Student: Which surface of YojE, a Bacillus protein, does this antibody Fv cover? Here are the sequences.

Target: MADELELFQAYKTLWKNRTMEGEGREALHQAVDDELNDLGTHPRLRKTKHEKYYQSIRRIVNSQLESEMKLKLIECHTERLELLTNEESRE

Starting design: VH: QVQLVQSGAEVKKPGASVKVSCKAFGYTFIYHAIHWVRQAPGQGLEWVGWIDPYNGNTNYAQKFQGRVTMTRDTSISTAYMELSRLRSDDTAVYYCARGHLSIKGFNIWGQGTMVTVSS VL: DIQMTQSPSSVSASVGDRVTIACRASESISLAVNWYQQRPGKAPQLLIYAASNLRSGVPSRFSGSGSGTDFTLTINSLQPEDFATYYCQQAKLDTDTFGGGTKLEIK

Backbone model:
């Protein structure tokens, strides 16, 4: 339905005063991974990826995006969280 | 496996500088702060500072302000600590350690790099 | 900076003994204390984080307690592998500070 360019553009609308580089699925995945790892926050103050996931889902649900786009962004965040959690468990 | 591998031992004269490297393996380098801790022979642990590999931001212990510089190269997952104007009391093993988000502690340590400062 | 005062500086004990090591912060740090074990010639290893939480794989004979300014590490029924040096660490501020260490010696 929505392509990867549209999905990343929708993701960008969730944020104020942010510039995000790149296009498509790889850029979206990197941006979501950075968000879930809380990389924009000082290391001592970072939240866990699960706490960030909760905040991200709330941001998506409360946005003005169409329901289909919200679902796809939630699916994306869920998939990235699972991948990051699997990576952490192998550490 | 997750590990930090440090550069080899260094012998320096007073007044010189030393740069120690710390290469990360088995995890995404930019997700975790890298801390530097030193230990003089027979002495305790002394925190030197940390670097956030994501953006390069640093914080140094007051004792080392003006003499230490921490950098990183994300393309090779490597952190560096450079200490200048070396004195004999800088003789120590220098460790890099990875900070952990959830436990706020150092869960992975490098093997240590002995730096000897002698005239 | 927050100073961490660790006592005693050394202790002699036998296998099977109970040992308690104290760490005091110069100001309240809530639960932000970690404990490390260091064997001779090795890097330190994390034992306990956030005052009382054992890291995965650490034997249950180790325990931590305290909050605010006063913290303890307790080792019940010492084993031969427990003879090492122990350090506390404050992790509340943007800077980290270690205690001076406690060397645990056999006998």
């Amino acid at each position: 339905m929505a392509d990867e360019l549209e999905l990343f553009q929708a993701y960008k609308t969730l944020w104020k005063n942010r510039t995000m580089e790149g296009e498509g699925r790889e850029a979206l995945h990197q941006a979501v991974d950075d968000e879930l790892n809380d990389l924009g926050t000082h290391p001592r103050l970072r939240k866990t990826k699960h706490e960030k996931y909760y905040q991200s889902i709330r941001r998506i649900v409360n946005s003005q995006l169409e329901s289909e786009m919200k679902l796809k962004l939630i699916e994306c965040h869920t998939e990235r969280l699972e991948l990051l959690t699997n990576e952490e468990s192998r550490e | 496996q997750v590990q930090l591998v440090q550069s080899g031992a260094e012998v320096k004269k007073p007044g010189a500088s030393v740069k120690v490297s710390c290469k990360a393996f088995g995890y995404t380098f930019i997700y975790h702060a890298i801390h530097w801790v030193r230990q003089a022979p027979g002495q305790g642990l002394e925190w030197v500072g940390w670097i956030d590999p994501y953006n390069g931001n640093t914080n140094y212990a007051q004792k080392f302000q003006g003499r230490v510089t921490m950098t990183r190269d994300t393309s090779i997952s490597t952190a560096y600590m450079e200490l200048s104007r070396l004195r004999s009391d800088d003789t120590a093993v220098y460790y890099c350690a990875r900070g952990h988000l959830s436990i706020k502690g150092f869960n992975i340590w490098g093997q240590g790099t002995m730096v000897t400062v002698s005239s | 900076d927050i100073q961490m005062t660790q006592s005693p500086s050394s202790v002699s004990a036998s296998v099977g003994d109970r040992v308690t090591i104290a760490c005091r912060a110069s100001e309240s740090i809530s639960l932000a204390v970690n404990w490390y074990q260091q064997r001779p010639g090795k890097a330190p290893q994390l034992l306990i984080y956030a005052a009382s939480n054992l890291r995965s794989g650490v034997p249950s004979r180790f325990s931590g307690s305290g909050s605010g300014t006063d913290f303890t590490l307790t080792i019940n029924s010492l084993q031969p592998e427990d003879f090492a040096t122990y350090y506390c660490q404050q992790a509340k501020l943007d800077t980290d500070t270690f205690g001076g260490g406690t060397k645990l010696e056999i006998k």

Tutor: It covers a loop bearing Leu39, His42, Pro43, Arg44 and Arg46, along with Asn37 and Leu84 on nearby helices and Glu91 at the end of the chain. Those are YojE residues; antibody residues carry VH or VL, and numbering is sequential along each chain. All the structures and binding effects we discuss are computed, not measured in a laboratory. Each round is compared with the parent, the best design up to that point.

Student: Summarise the binding consequence of the first variant, VH Tyr31Thr.

Tutor: Essentially unaltered binding is predicted, so the parent stays. In CDR-H1, the tyrosine hydrogen-bonds to Asn37 and lies against Asn37, Leu39 and Leu84. Of these contacts, threonine keeps only the packing with Asn37, but it adds a backbone hydrogen bond to Arg46, and VL Leu93 gains one to Arg44. The gains may offset the missing ring.

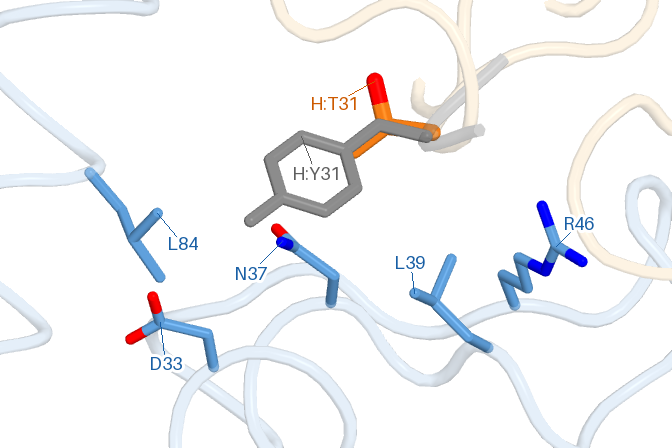
VH Tyr31Thr near Asn37, Leu39, Arg46 and Leu84, with the old side chain gray, the new one orange and target residues blue. Here and below, any dashes link polar atoms that lie close in one sampled model; the description keeps to bonds found in a majority of the models.

Student: Tell me what VH Lys104Ser does to affinity for YojE.

Tutor: It leaves predicted affinity about the same, and is not kept. This CDR-H3 lysine only grazes Arg44, whereas serine settles against it. The long, positive side chain apparently contributes little.

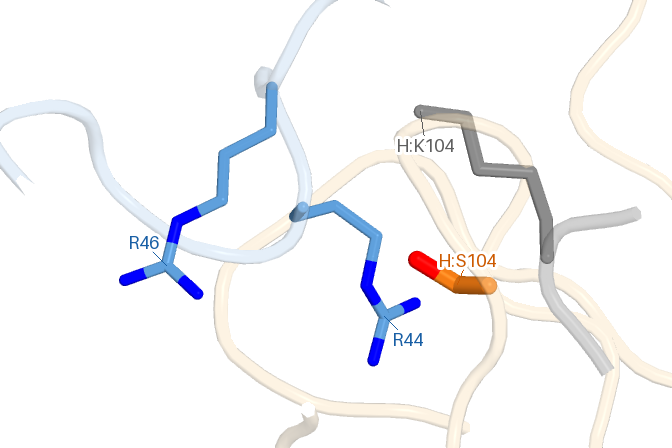
VH Lys104Ser beside target Arg44 and Arg46.

Student: Does VL Asp96Asn enhance binding?

Tutor: No, it greatly reduces predicted binding. The aspartate, in CDR-L3, forms a salt bridge with Arg44. The variant cannot be placed reliably, so its contacts are unknown. Since asparagine has nearly the same shape but is neutral, the negative charge is probably what matters.

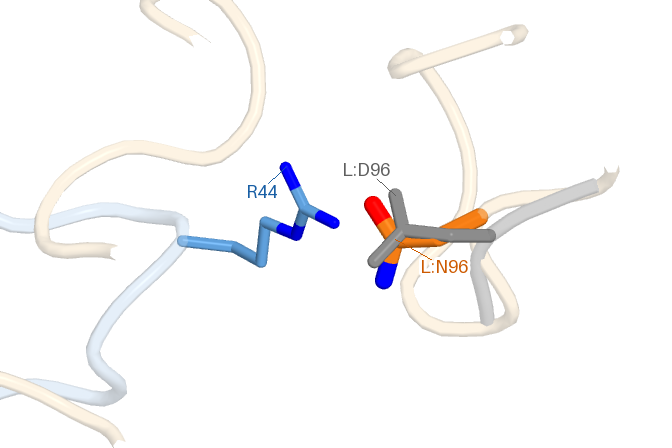
VL Asp96Asn and target Arg44, with the variant laid onto the parent's pose.

Student: What is the consequence of VH Asp52Val together with VL Ala91Gly?

Tutor: Reduced binding is predicted. In the parent, VH Asp52 in CDR-H2 rests against Pro43 and forms a salt bridge with Arg46, while VL Ala91 in CDR-L3 hydrogen-bonds to Arg44 through its backbone. The variant has no dependable pose. Valine removes a charge and glycine may loosen its loop, but this round cannot divide the blame.

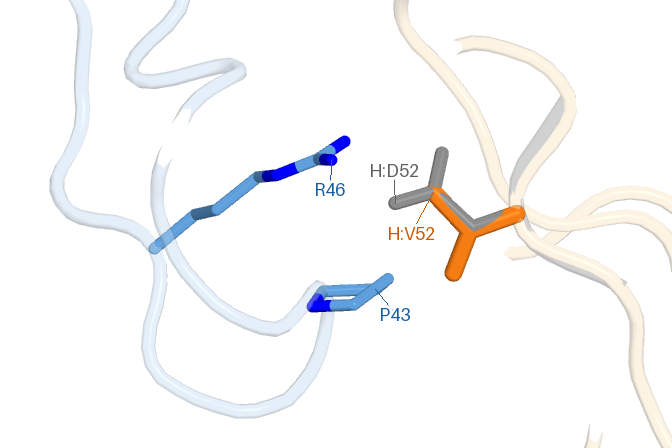
VH Asp52Val near target Pro43 and Arg46, with the variant laid onto the parent's pose.

Student: What does VH Asp52Asn alone do to affinity?

Tutor: It lowers the computed affinity and leaves the placement uncertain. Asparagine preserves the size and can still hydrogen-bond, but cannot form a salt bridge with Arg46. That points to charge again.

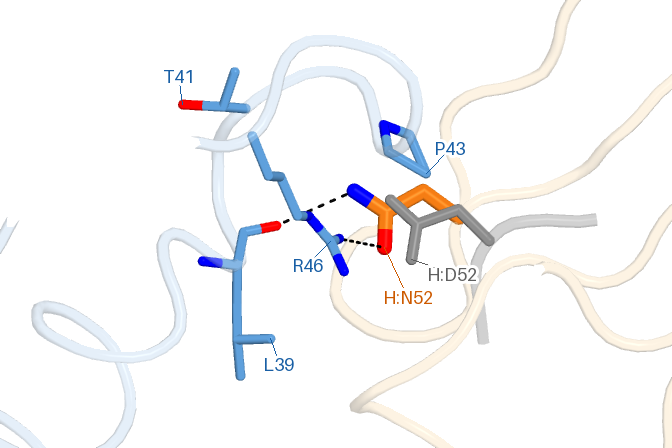
VH Asp52Asn with target Leu39, Thr41, Pro43 and Arg46.

Student: Does VH Asp52Ile enhance binding?

Tutor: No, modelled binding is reduced, with no trustworthy pose. A hydrophobic side chain could in principle suit Pro43, but offers nothing to the charge of Arg46. Valine, asparagine and isoleucine all give up that pairing, a likely common cause. The aspartate stays.

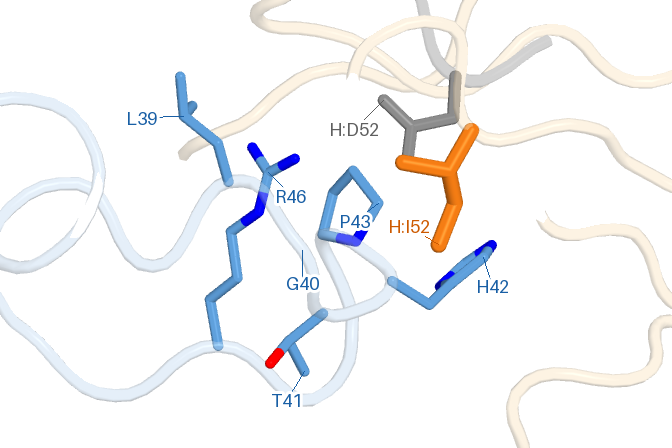
VH Asp52Ile with target Leu39, His42, Pro43 and Arg46.

Student: Summarise the effect of VH Lys104Glu.

Tutor: Reduced binding, by prediction. Lysine only brushes Arg44, and one might expect an acid to do better near an arginine. With no reliable placement for glutamate, the contacts do not explain the loss. An opposite charge nearby does not guarantee a salt bridge.

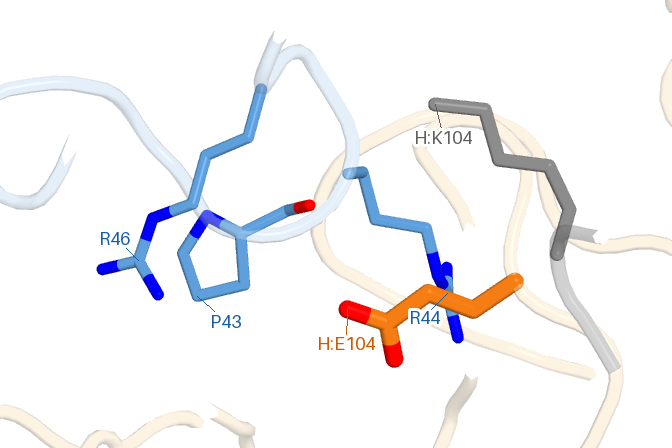
VH Lys104Glu near target Pro43, Arg44 and Arg46.

Student: Tell me what VH Trp50Val does to affinity.

Tutor: It is predicted to lower it. This CDR-H2 tryptophan lays its broad ring against His42 and Pro43, and aromatic faces are good partners for both histidine and proline. The variant's contacts are uncertain, but valine is probably too small to cover that stretch of loop.

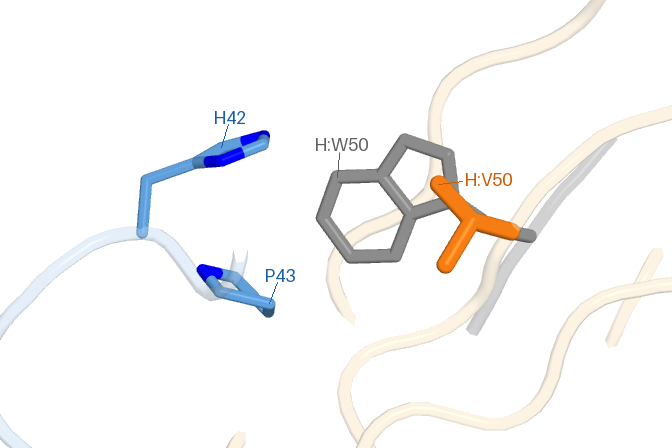
VH Trp50Val beside target His42 and Pro43.

Student: Does VL Ala91Ser enhance binding?

Tutor: Yes, it enhances predicted binding, and this variant becomes the parent. Serine makes the same backbone hydrogen bond to Arg44 that alanine does, so the contacts at this position do not account for the gain. A small polar side chain may help set the shape of CDR-L3, though that is conjecture.

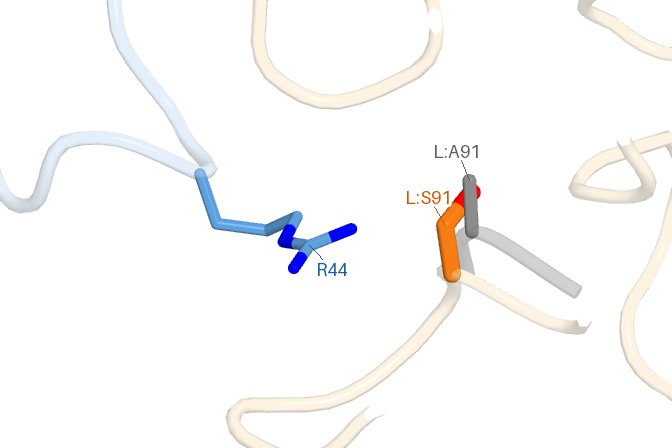
VL Ala91Ser beside target Arg44.

Student: On that parent, what is the consequence of VH Ser102Asp?

Tutor: Weaker binding is expected. In this parent, the CDR-H3 serine nestles against Arg44, hydrogen-bonding to it through its own backbone and also bonding to the arginine's backbone. Aspartate loses those contacts and sits near Glu88, where the like charges probably repel.

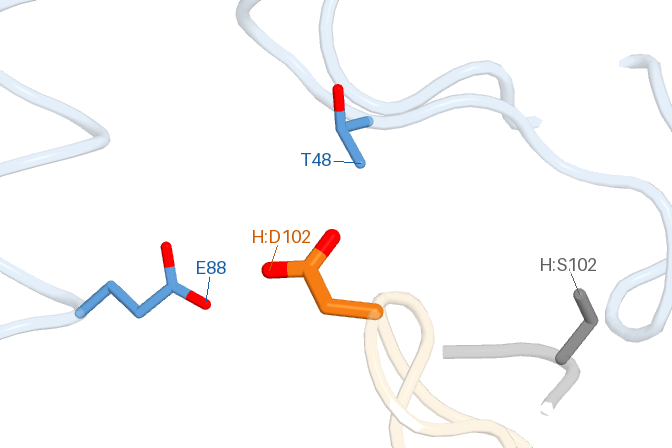
VH Ser102Asp near target Thr48 and Glu88, with the parent laid onto the new pose.

Student: What do VH Tyr31His and VL Ser91Trp together do to affinity?

Tutor: They lower it sharply in the prediction, and no convincing pose emerges. In the parent, VH Tyr31 has its contacts with Asn37, Leu39 and Leu84, now with a backbone hydrogen bond to Arg46, and VL Ser91 bonds to Arg44. Histidine may cover its patch less well, and tryptophan may crowd Arg44, but neither edit is tested alone.

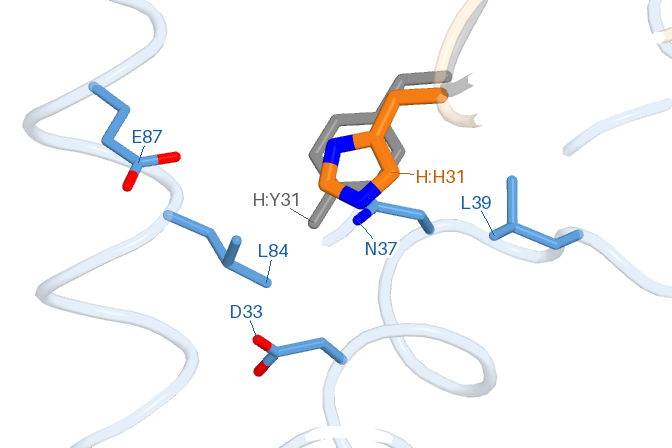
VH Tyr31His among target Asn37, Leu39, Leu84 and Glu87.

Student: Does combining VH Thr28Lys with VH Ser102Lys enhance binding?

Tutor: No, predicted binding is about unaltered, and the parent stays. In CDR-H1, VH Thr28 hydrogen-bonds to Glu87, while its replacement merely skims Glu87 and Glu91. VH Lys102 gives up serine's hold on Arg44 and just reaches Thr48. Elsewhere, VH Tyr54 gains contact with Asp34. That contact, or general attraction between the lysines and the target's acidic residues, might balance the losses.

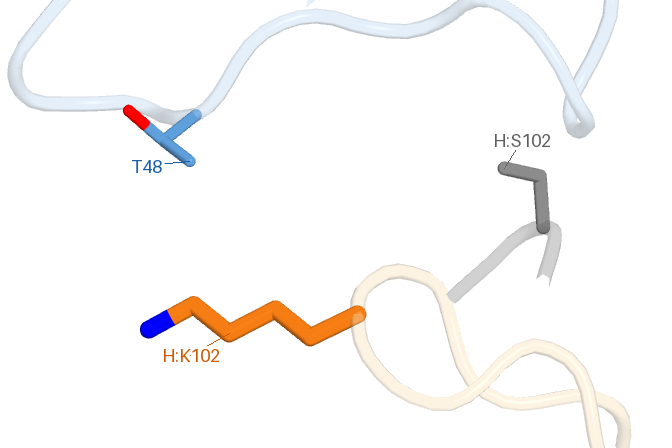
VH Ser102Lys near target Thr48, with the parent laid onto the new pose.

Student: Summarise the consequence of VH Ser102Leu.

Tutor: Greatly reduced binding is predicted, without a reliable pose. Leucine has no hydroxyl to bond with the backbone of Arg44. Yet the lysine-containing variant loses that bond and holds level, so its loss is unlikely to be the whole story. A branched, nonpolar side chain may fit this polar spot especially poorly.

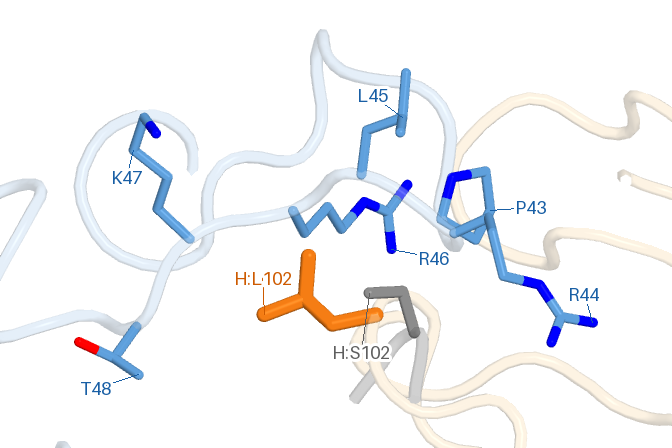
VH Ser102Leu beside target Pro43 through Thr48, with the variant laid onto the parent's pose.

Student: Tell me what VH Ile30Trp does to affinity.

Tutor: It lowers modelled affinity. The CDR-H1 isoleucine sits against Leu39, whereas tryptophan hardly meets it despite being larger. This hydrophobic contact seems to depend more on fit than on bulk.

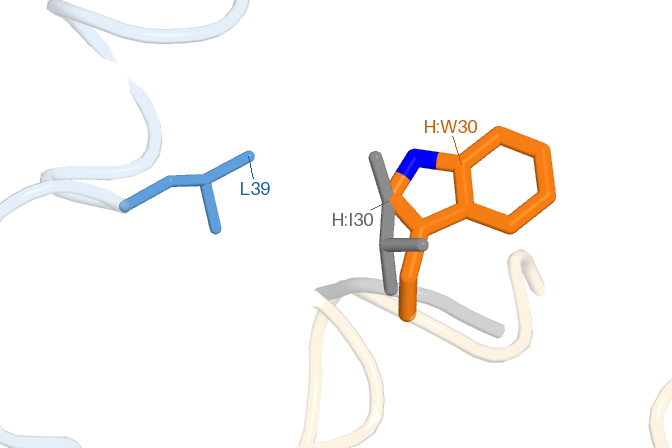
VH Ile30Trp beside target Leu39.

Student: Does VH Tyr31Trp enhance binding?

Tutor: No, predicted binding falls steeply. Tyrosine spans Asn37, Leu39 and Leu84, with hydrogen bonds to Asn37 and, by its backbone, Arg46. The tryptophan variant cannot be positioned with confidence. Since the smaller threonine is tolerated in the starting design, an aromatic ring seems neither necessary nor sufficient, and the larger ring may simply not fit.

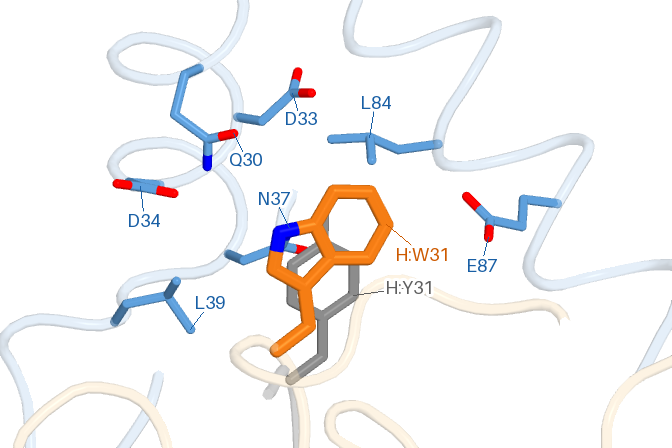
VH Tyr31Trp among target Asp33, Asn37, Leu39 and Leu84.

Student: What is the binding consequence of VH Leu101Ser?

Tutor: Enhanced binding is predicted, and the edit joins VL Ala91Ser in the parent. This CDR-H3 leucine leans on Arg46 in the starting design, but going into this round it only grazes Thr48. Serine makes just faint contact with Pro43 and Arg46, so the contacts explain little. Replacing a poorly buried hydrophobic group with a small polar one may help.

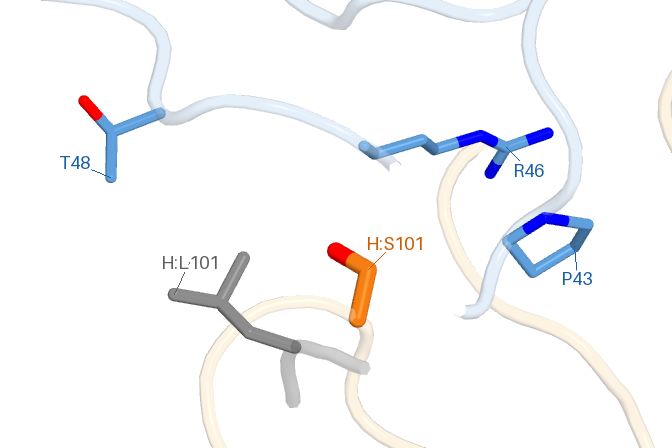
VH Leu101Ser near target Pro43, Arg46 and Thr48.

Student: What do VH Gly99Asp and VH Lys104Asn together do to affinity?

Tutor: They raise predicted affinity, and both CDR-H3 edits are kept. Glycine has no steady target contact, whereas VH Asp99 forms a salt bridge with Arg44. The lysine rests against Arg44 in this parent; VH Asn104 preserves that contact and adds a hydrogen bond to the arginine's backbone. Adding an acid and removing a positive charge plausibly suits Arg44, but neither edit can be credited separately.

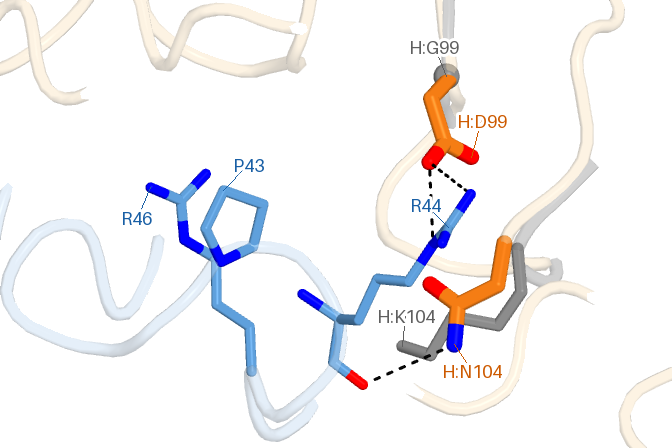
VH Gly99Asp and VH Lys104Asn near target Pro43, Arg44 and Arg46.

Student: Which design comes out best overall?

Tutor: The one carrying VL Ala91Ser, VH Leu101Ser, VH Gly99Asp and VH Lys104Asn. It is predicted to bind far better than the starting design, and its interface is modelled with confidence.

Final design: VH: QVQLVQSGAEVKKPGASVKVSCKAFGYTFIYHAIHWVRQAPGQGLEWVGWIDPYNGNTNYAQKFQGRVTMTRDTSISTAYMELSRLRSDDTAVYYCARDHSSINGFNIWGQGTMVTVSS VL: DIQMTQSPSSVSASVGDRVTIACRASESISLAVNWYQQRPGKAPQLLIYAASNLRSGVPSRFSGSGSGTDFTLTINSLQPEDFATYYCQQSKLDTDTFGGGTKLEIK

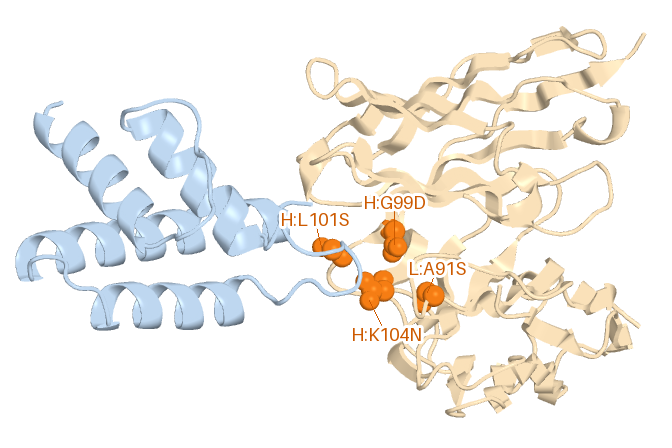
The whole final complex, with the target pale blue, the binder pale orange and side chains that differ from the start as orange spheres.

Student: So what does YojE want from a binder?

Tutor: The predictions favor acids placed to meet the loop's arginines: VL Asp96 and VH Asp99 for Arg44, and VH Asp52 for Arg46. Arg44 is further held by VH Asn104 and the backbones of VL Ser91 and VL Leu93. Beside this polar network, they favor a broad ring at VH Trp50 over His42 and Pro43, with VH Ala33 also against Pro43. VH Ile30, VH Tyr31 and VH Tyr54 gather around Leu39, with VH Tyr31 reaching Asn37 and Leu84 too. The framework residues VH Val2 and VH Arg98 meet Glu91, though no round tests them.

Small, polar serine is favored at VL 91 and VH 101, and is a sound choice at VH 102, although its Arg44 contacts are not among those of the final interface. The predictions argue against neutralising VH Asp52 or VL Asp96, shrinking VH Trp50 to valine, and putting tryptophan at VH 30 or VH 31 or leucine at VH 102. They also disfavor aspartate at VH 102 and glutamate at VH 104, so negative charge appears to help only where it is positioned to pair with an arginine.